The target was a PTS EIIA type-1 domain-containing protein.

Target sequence: MFNLLGKKKQKVALFAPAKGRIMDISDVPDDVFSQKMMGDGIAIDPINDEIVAPCDGQIVLLAQTKHAIAMRCRGDLELLIHIGLDTVDLGGEGFVSYVGTGEMVCIGERLIGFDREFLESQGKSLITALVITNNDAKVEQIEKNISNTGGEVMLVTCK

Starting antibody Fv, numbered sequentially along each chain: VH: QVQLVQSGAEVKKPGASVKVSCKASGYTFTSYFISWVRQAPGQGLEWMGWIFPDVGLTSYNQKLQGRVTMTTDTSTSTAYMELRSLRSDDTAVYYCARPSEEGLTSLAYWGQGTLVTVSS VL: DIVMTQSPDSLAVSLGERATINCKSSQSLFDSLNQKNYLTWYQQKPGQPPKLLIYWASTRASGVPDRFSGSGSGTDFTLTISSLQAEDVAVYYCQSRDSTTFTFGQGTKLEIK

Modelled complex:
């Protein structure tokens, strides 16, 4: 696919940040995510206890309570990974970060660990969102691979 | 009952900064965006940006050229909007607003507005 | 960015008559997954903050009189006041959402003829 100058449009592969069942972001039982207020993407119902980088990039935001992390990657895409639903309420309990804001990371590098048994004991859903927060400005199309369980979950065609 | 109560009017000189507060009550502060919208005298509404208190993530109107910073203090349920390097055309009423429960694209609850006057 | 264009810029309508305000977006506001048009209408009276009238193009907000209705889909939308009342004198704004950004139309001033 080529832009108006005849150059091939950039495609960016995003990999699963957790292991588990993948769903379209619209299927998340949380209106902020399902109405795409945070951008378009997917979510994962994880079976593991850590989040890894879905691509090479730079950490641009680590939530104070460590339940969410944002990064900038190839194609100038800005990504948000949000662990669980309403997990900000835990005040940081049950989360540990392995990285900080400003750090460069490689695909598969550990970002945040979470105590899944603790979160579940507090009644929290573990559904974890991966969304492109600057979707409107940077994304022409997303091919979502919902049937994948451990590989490429999105192929993003950049504008 | 959802309420957004803003700080009082400000008079500033060009080149200064202003920080407007918006204290929220009647709902779970971290569950909804706070948008900031301004309106120059006799002019239309201009969306400035929003902040999601859950994560501190922001989205800004690029026309403000990086002069705006939005923050929150979740312990006091207060949102802040700071506009730097003020110009005379930044004279406006500044509103904070929260979306409705059903349609998160629609701003259902508005603060009373804060007049910021920038004059030499 | 989405460009939102309202027409007319102003109109004068006699009490009890029908007022029609149009809003056009530079790109479709229809979300096929949610089956919703992300188009919002506001009313603003002098000295007051805007008031939400219509969301999802055609759904009236709570407390909004039945004389207000919204219609349209995709790029073309209409706000209709079926029988204008004196308290309807205001500026009306349409507003879109483009994922994470909001855009207002320029406004339409409604006056009594």
């Amino acid at each position: 696919m080529f832009n108006l100058l005849g150059k091939k449009k950039q495609k960016v592969a995003l990999f699963a940040p957790a292991k588990g069942r993948i769903m379209d972001i619209s299927d998340v039982p949380d209106d902020v995510f399902s109405q795409k207020m945070m951008g378009d993407g997917i979510a994962i119902d994880p079976i593991n206890d850590e989040i890894v980088a879905p691509c090479d990039g730079q950490i641009v935001l680590l939530a104070q309570t460590k339940h969410a992390i944002a990064m900038r990657c190839r194609g100038d895409l800005e990504l948000l990974i949000h662990i669980g639903l309403d997990t900000v309420d835990l005040g940081g309990e049950g989360f540990v970060s392995y990285v900080g804001t400003g750090e460069m990371v490689c695909i598969g590098e550990r970002l945040i660990g979470f105590d899944r048994e603790f979160l579940e004991s507090q009644g929290k859903s573990l559904i974890t969102a991966l969304v492109i927060t600057n979707n409107d400005a940077k994304v022409e199309q997303i091919e979502k691979n919902i049937s994948n369980t451990g590989g490429e979950v999105m192929l993003v065609t950049c504008k | 009952q959802v309420q957004l109560v803003q700080s009082g009017a400000e008079v500033k000189k060009p080149g200064a900064s202003v920080k407007v507060s918006c204290k929220a009550s009647g709902y779970t502060f971290t569950s909804y965006f706070i948008s900031w919208v301004r309106q120059a005298p006799g002019q239309g509404l201009e969306w400035m940006g929003w902040i999601f208190p859950d994560v501190g993530l922001t989205s800004y109107n690029q026309k403000l050229q990086g002069r705006v910073t939005m923050t929150t203090d979740t312990s006091t349920s207060t949102a802040y909007m700071e506009l730097r390097s003020l110009r005379s055309d930044d004279t406006a009423v500044y509103y904070c607003a929260r979306p409705s429960e059903e349609g998160l694209t629609s701003l259902a609850y508005w603060g009373q507005g804060t007049l910021v006057t920038v004059s030499s | 960015d989405i460009v939102m264009t309202q027409s007319p810029d102003s109109l004068a309508v006699s009490l009890g008559e029908r007022a029609t305000i149009n809003c056009k977006s530079s790109q479709s506001l229809f979300d096929s997954l949610n089956q919703k048009n992300y188009l919002t209408w506001y009313q603003q009276k002098p000295g007051q903050p805007p008031k939400l009238l219509i969301y999802w193009a055609s759904t009236r907000a709570s407390g909004v009189p039945d004389r207000f209705s919204g219609s349209g889909s995709g790029t073309d939308f209409t706000l209709t006041i079926s029988s204008l009342q004196a308290e309807d004198v205001a500026v009306y704004y349409c507003q879109s959402r483009d994922s994470t950004t909001f855009t207002f139309g320029q406004g339409t001033k409604l006056e009594i003829k």

All structures and binding changes here were computed predictions, not lab measurements.

## Trial 1: heavy W50F

Heavy W50, in CDR-H2, rested against target M38. The prediction was that with W50F the antibody would bind far worse. The model could not place the variant reliably, so its contacts were unknown. The smaller ring may have covered the methionine too poorly. The starting design remained the template.

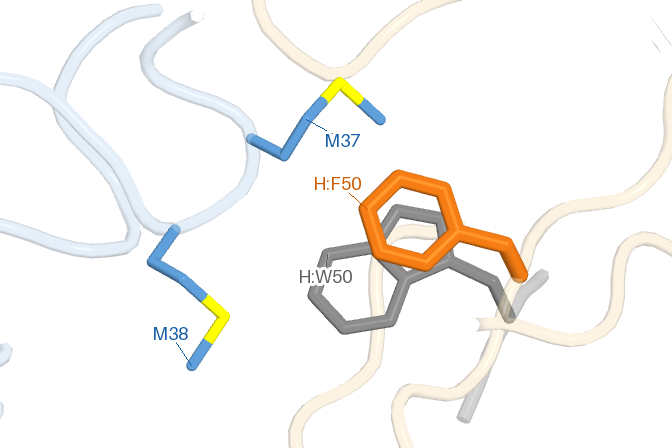
Heavy W50F beside target M37 and M38, with the old side chain gray, the new one orange and target residues blue. The close-ups each come from a single predicted structure, whose polar contacts are dashed; some don't hold up in repeat predictions, and the text doesn't count them.

## Trial 2: light Y38R

Light Y38, in CDR-L1, only grazed target Q35. On this prediction, Y38R would make binding stronger, and it entered the template. Arginine made equally little contact with Q35, so the contacts did not explain the gain.

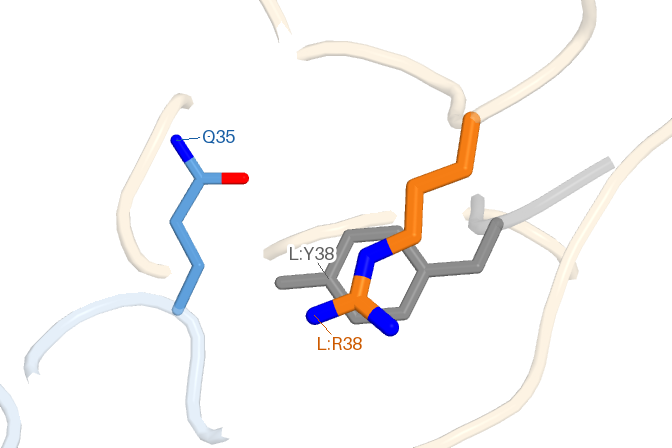
Light Y38R beside target Q35.

## Trial 3: heavy S31K

Heavy S31, in CDR-H1, lightly brushed target V32 and D86. Against the template, S31K was predicted to give a better binder and was kept. Lysine formed salt bridges with target D30 and D86, probably because it had the reach and positive charge that serine lacked.

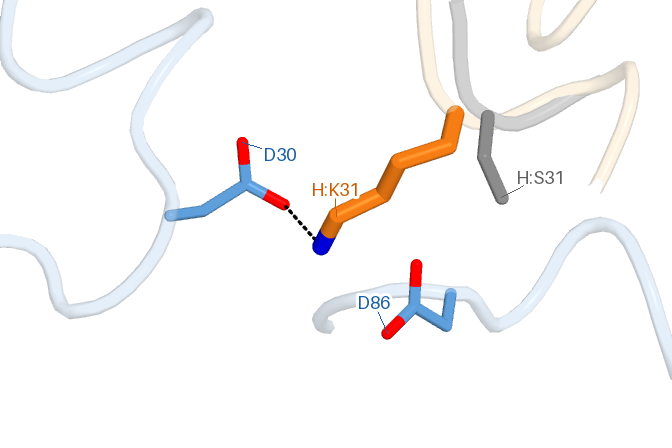
Heavy S31K with target D30 and D86.

## Trial 4: heavy F52M

The ring of heavy F52, in CDR-H2, lay against target V32 and M38. With F52M, predicted binding deteriorated relative to the template, and the edit was dropped. Methionine held M38 but lost V32, suggesting that a flexible chain spanned this hydrophobic patch less well than a flat ring.

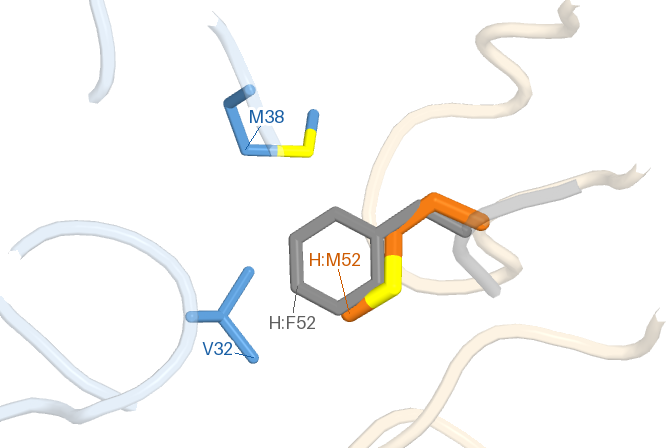
Heavy F52M with target V32 and M38.

## Trial 5: heavy D54G

Heavy D54, in CDR-H2, hydrogen-bonded to target H67 and H82, added a backbone bond to H67, and sat against H82 and V88. With D54G, the antibody was expected to bind far worse, so aspartate stayed. Glycine made only glancing contacts, while heavy V55 lost its packing with target A68 and heavy L104 with Q35. New contacts with target M37 and K36 apparently could not replace the bonds to the histidines.

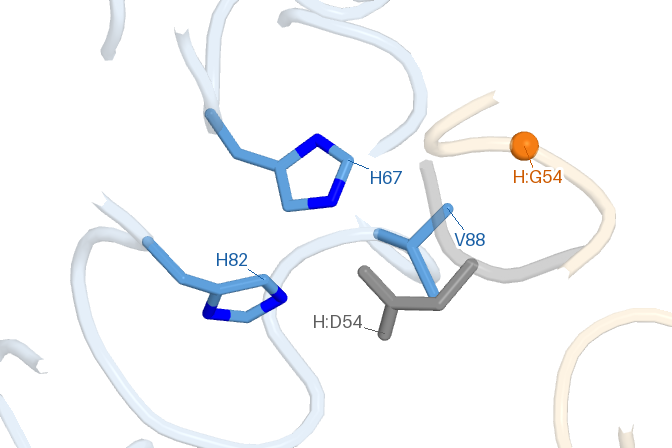
Heavy D54G with target H67, H82 and V88.

## Trial 6: heavy K31G

Heavy K31 was paired with target D30 and D86. According to the model, K31G would make binding weaker, and the template kept lysine. Glycine lost both salt bridges and merely skimmed target V32. Together with the serine comparison, this pointed to the value of a long, positive side chain here.

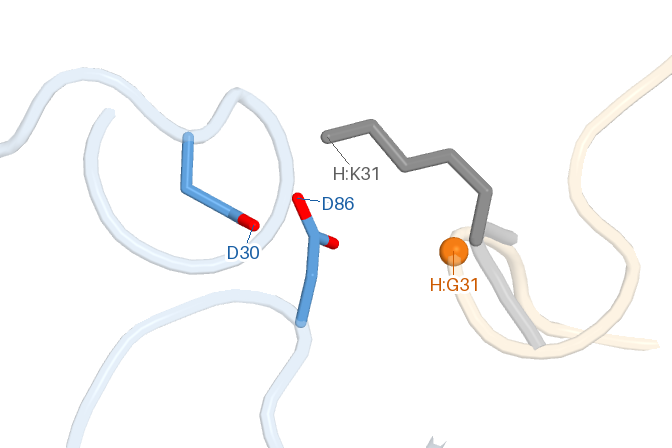
Heavy K31G with target D30 and D86.

## Trial 7: heavy F52I/E102L/L104M

Heavy F52 covered target V32 and M38. In CDR-H3, heavy E102 hardly reached target Q35, while heavy L104 nestled among D31, V32, Q35 and M37. F52I/E102L/L104M was predicted to leave a far poorer binder than the template and was discarded. On the heavy chain, I52 lost target V32, L102 had no lasting contact, and M104 retained only V32 and M37. Thinner packing was a plausible cause, though no single edit could be blamed.

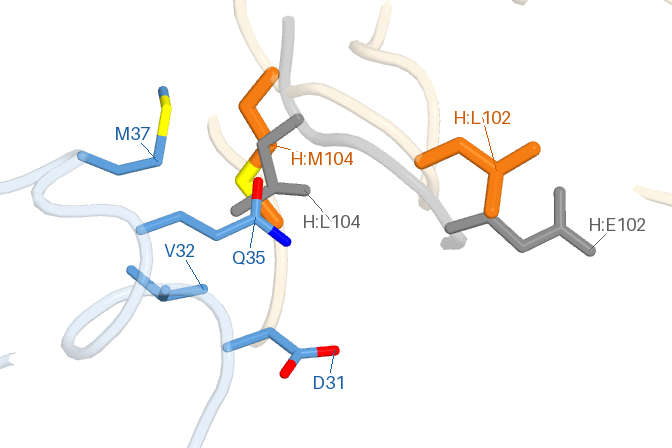
Heavy E102L/L104M with target D31, V32, Q35 and M37.

## Trial 8: heavy V55I

Heavy V55, in CDR-H2, touched target A68. For V55I, computed binding declined relative to the template, which kept valine. Isoleucine met target L80 instead of A68, hinting that even one extra carbon altered the fit at this spot.

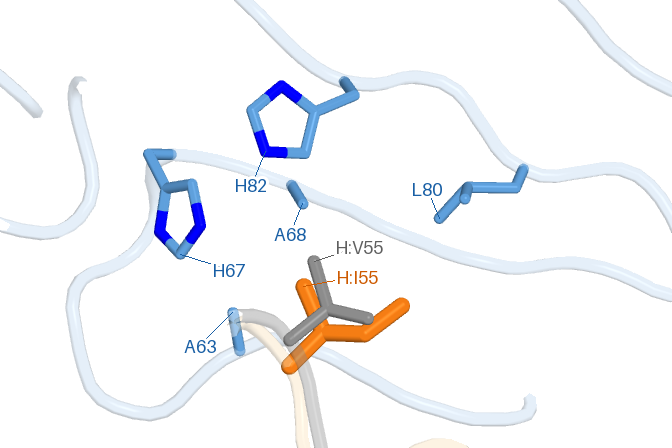
Heavy V55I among target A63, H67, A68, L80 and H82.

## Trial 9: heavy D54Y

Heavy D54 supplied the hydrogen bonds to target H67 and H82. If D54Y were made, the model indicated, the antibody would bind far worse. The edit was dropped, and no dependable structure of the complex emerged. Tyrosine may have crowded the site, but since glycine also fared badly, loss of the carboxylate was the simpler shared explanation.

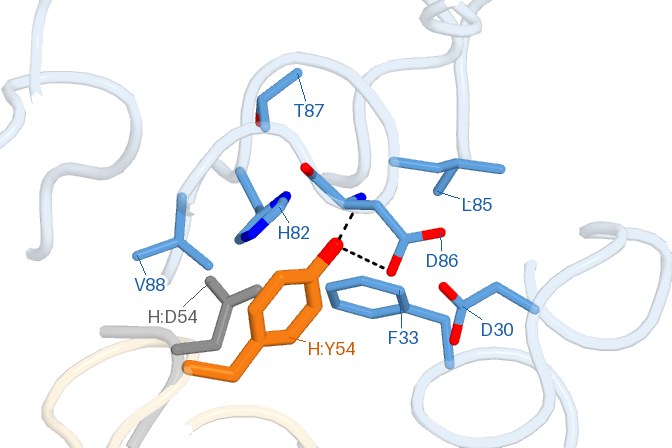
Heavy D54Y with nearby target residues, including H82, D86 and V88.

## Trial 10: light L33K

Light L33, in CDR-L1, leaned on target S26. On this prediction, L33K would strengthen binding, and it joined the template. Lysine kept the S26 contact and added a salt bridge to target D27, so charge pairing probably helped. CDR-L3 also gained contacts with target K36, M38 and D136, which may have contributed.

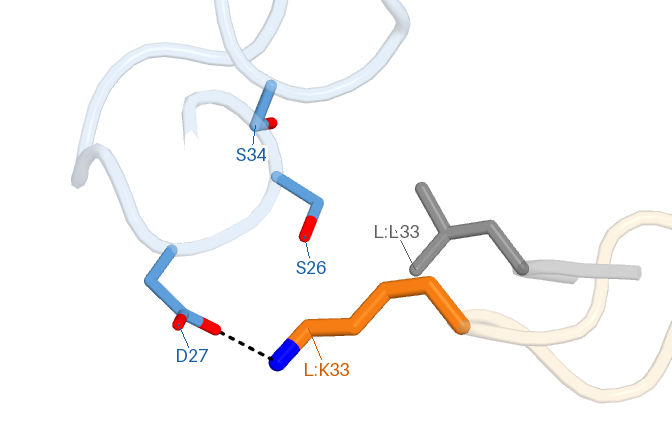
Light L33K with target S26, D27 and S34.

## Trial 11: heavy P99D/E101G/E102K

In CDR-H3, heavy P99 and E102 had no persistent target contact, and heavy E101 just reached target D31. Against the template, P99D/E101G/E102K was predicted to yield a poorer binder and was set aside. None of the new residues engaged the target steadily. Heavy L104 lost its hold on target D31 and Q35, although heavy F33 and L57 gained packing. Removing a proline and adding a glycine may have loosened the loop, but the charge changes could also have mattered.

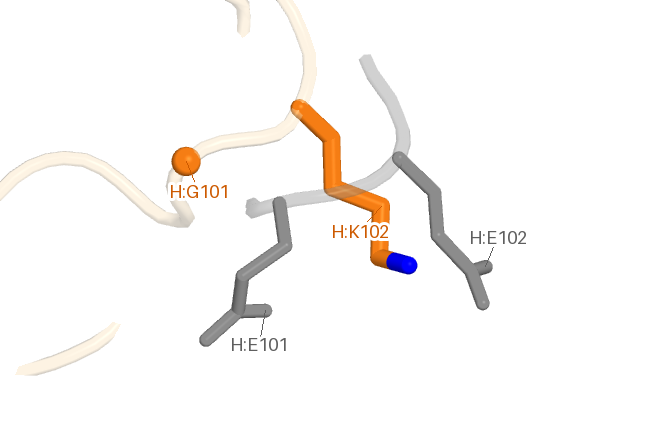
Heavy E101G/E102K, with no target residue near enough to draw.

## Trial 12: heavy F52Y/T58P and light F102Y

Heavy F52 contacted target V32 and M38, heavy T58 in the same loop had no stable target partner, and light F102 in CDR-L3 lay against target M37. With heavy F52Y/T58P and light F102Y, predicted binding improved, and all three entered the template. Both tyrosines preserved the old ring contacts, and proline stayed off the target. Heavy L57 gained packing with target M38, while light T100 lost M38 and light T101 its bond to D136. Proline might have steadied CDR-H2, but this trial could not separate the edits.

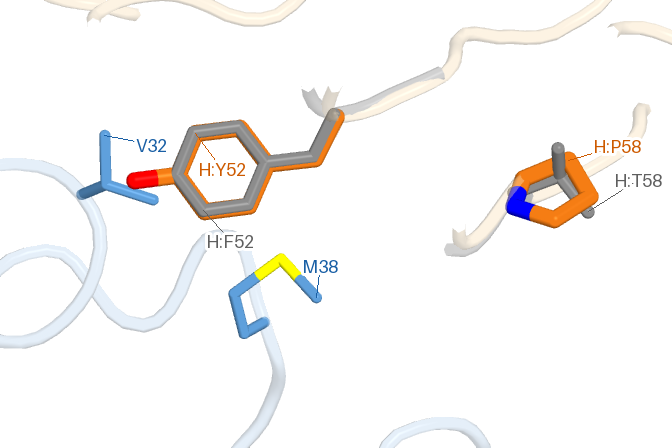
Heavy F52Y/T58P with target V32 and M38.

## Trial 13: light Y102F

Light Y102 sat against target M37. With the reversal Y102F, the antibody was expected to bind about equally well, and the template kept tyrosine. Phenylalanine still touched M37, and heavy V55 picked up target L80. The hydroxyl thus seemed dispensable, suggesting that the previous gain came from one or both heavy edits.

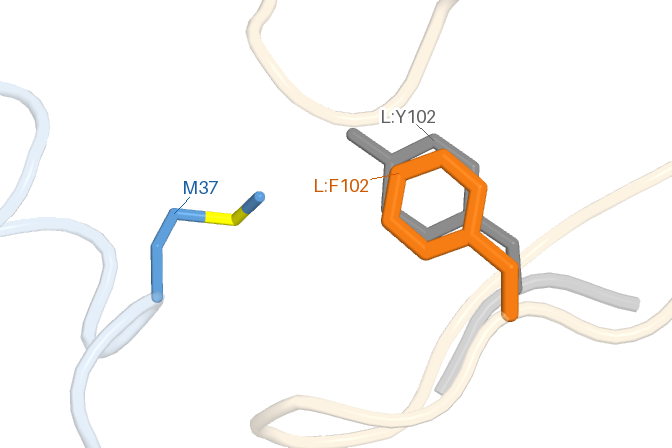
Light Y102F beside target M37.

## Trial 14: light T100I

Light T100, in CDR-L3, hydrogen-bonded to target D136 through both backbone and side chain. As modelled, T100I would make little difference to binding, so threonine stayed. Isoleucine kept the backbone bond and pressed against target G39 and D136. Light T101 gained bonds to D136 and heavy V55 reached L80, while heavy L57 lost M38. The gains and losses may have roughly cancelled.

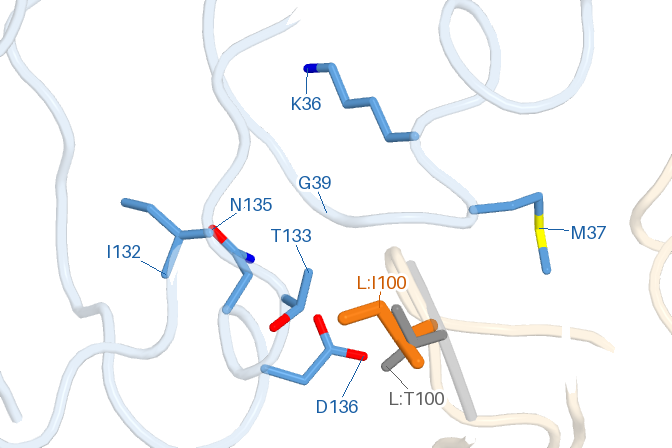
Light T100I with nearby target residues, including G39 and D136.

## Trial 15: heavy Y52W/D54L/V55R

Heavy Y52 covered target V32 and M38, heavy D54 bonded to H67 and H82, and heavy V55 touched A68. Y52W/D54L/V55R was predicted to leave a far poorer binder than the template and was not kept. Tryptophan retained only target V32, and leucine only V88. Arginine formed salt bridges with target D30 and D86 and contacted target F33, H82 and L85, but heavy K31 lost D86 and heavy T30 lost V88. Losing the histidine bonds was a likely cause, consistent with the other D54 variants, though it was not isolated here.

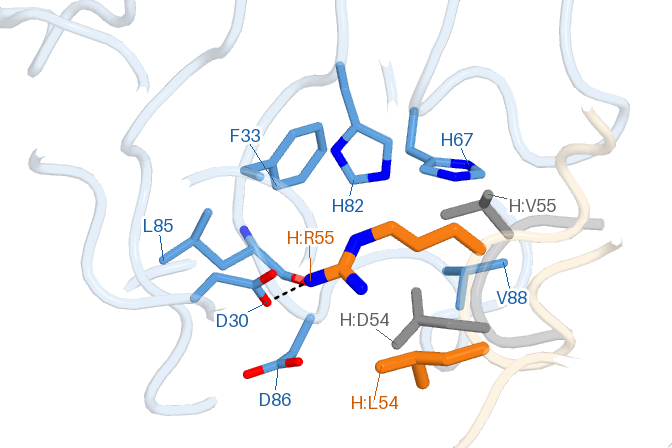
Heavy D54L/V55R near target D30, H67, H82 and D86, with the old binder overlaid on the new pose.

## The final design

The best design came from trial 12 and was predicted to bind far better than the start, with a confidently modelled interface. It carried heavy S31K/F52Y/T58P and light L33K/Y38R/F102Y.

Final sequence: VH: QVQLVQSGAEVKKPGASVKVSCKASGYTFTKYFISWVRQAPGQGLEWMGWIYPDVGLPSYNQKLQGRVTMTTDTSTSTAYMELRSLRSDDTAVYYCARPSEEGLTSLAYWGQGTLVTVSS VL: DIVMTQSPDSLAVSLGERATINCKSSQSLFDSKNQKNRLTWYQQKPGQPPKLLIYWASTRASGVPDRFSGSGSGTDFTLTISSLQAEDVAVYYCQSRDSTTYTFGQGTKLEIK

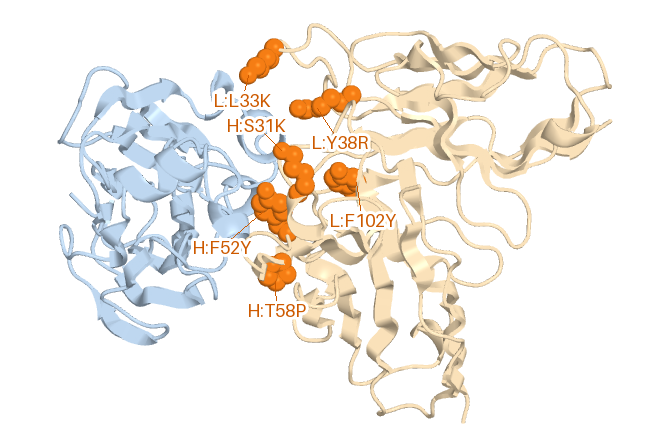
The final complex, with the target pale blue, the binder pale orange and side chains that differ from the start as orange spheres.

## What the target wanted

The predictions favored aspartate at heavy 54, bonded to target H67 and H82, and aromatic cover over target V32, M37 and M38. That meant tryptophan at heavy 50 and tyrosine or phenylalanine at heavy 52 and light 102. Compact valine suited heavy 55. Leucine at heavy 104 made broad contacts, though it was never edited alone, and light 100 accepted threonine or isoleucine with its backbone bond to target D136 intact.

They also favored lysine at heavy 31 and light 33, near the target's acidic residues. In the final model, the former bridged only to target D86 and the latter bonded to the backbone of target S26, so not every salt bridge persisted. Arginine was preferred at light 38 for no evident structural reason.

The predictions argued against replacing heavy D54, shrinking heavy W50, removing the ring at heavy 52, enlarging heavy V55, or remodelling CDR-H3 in ways that cost heavy L104 its contacts.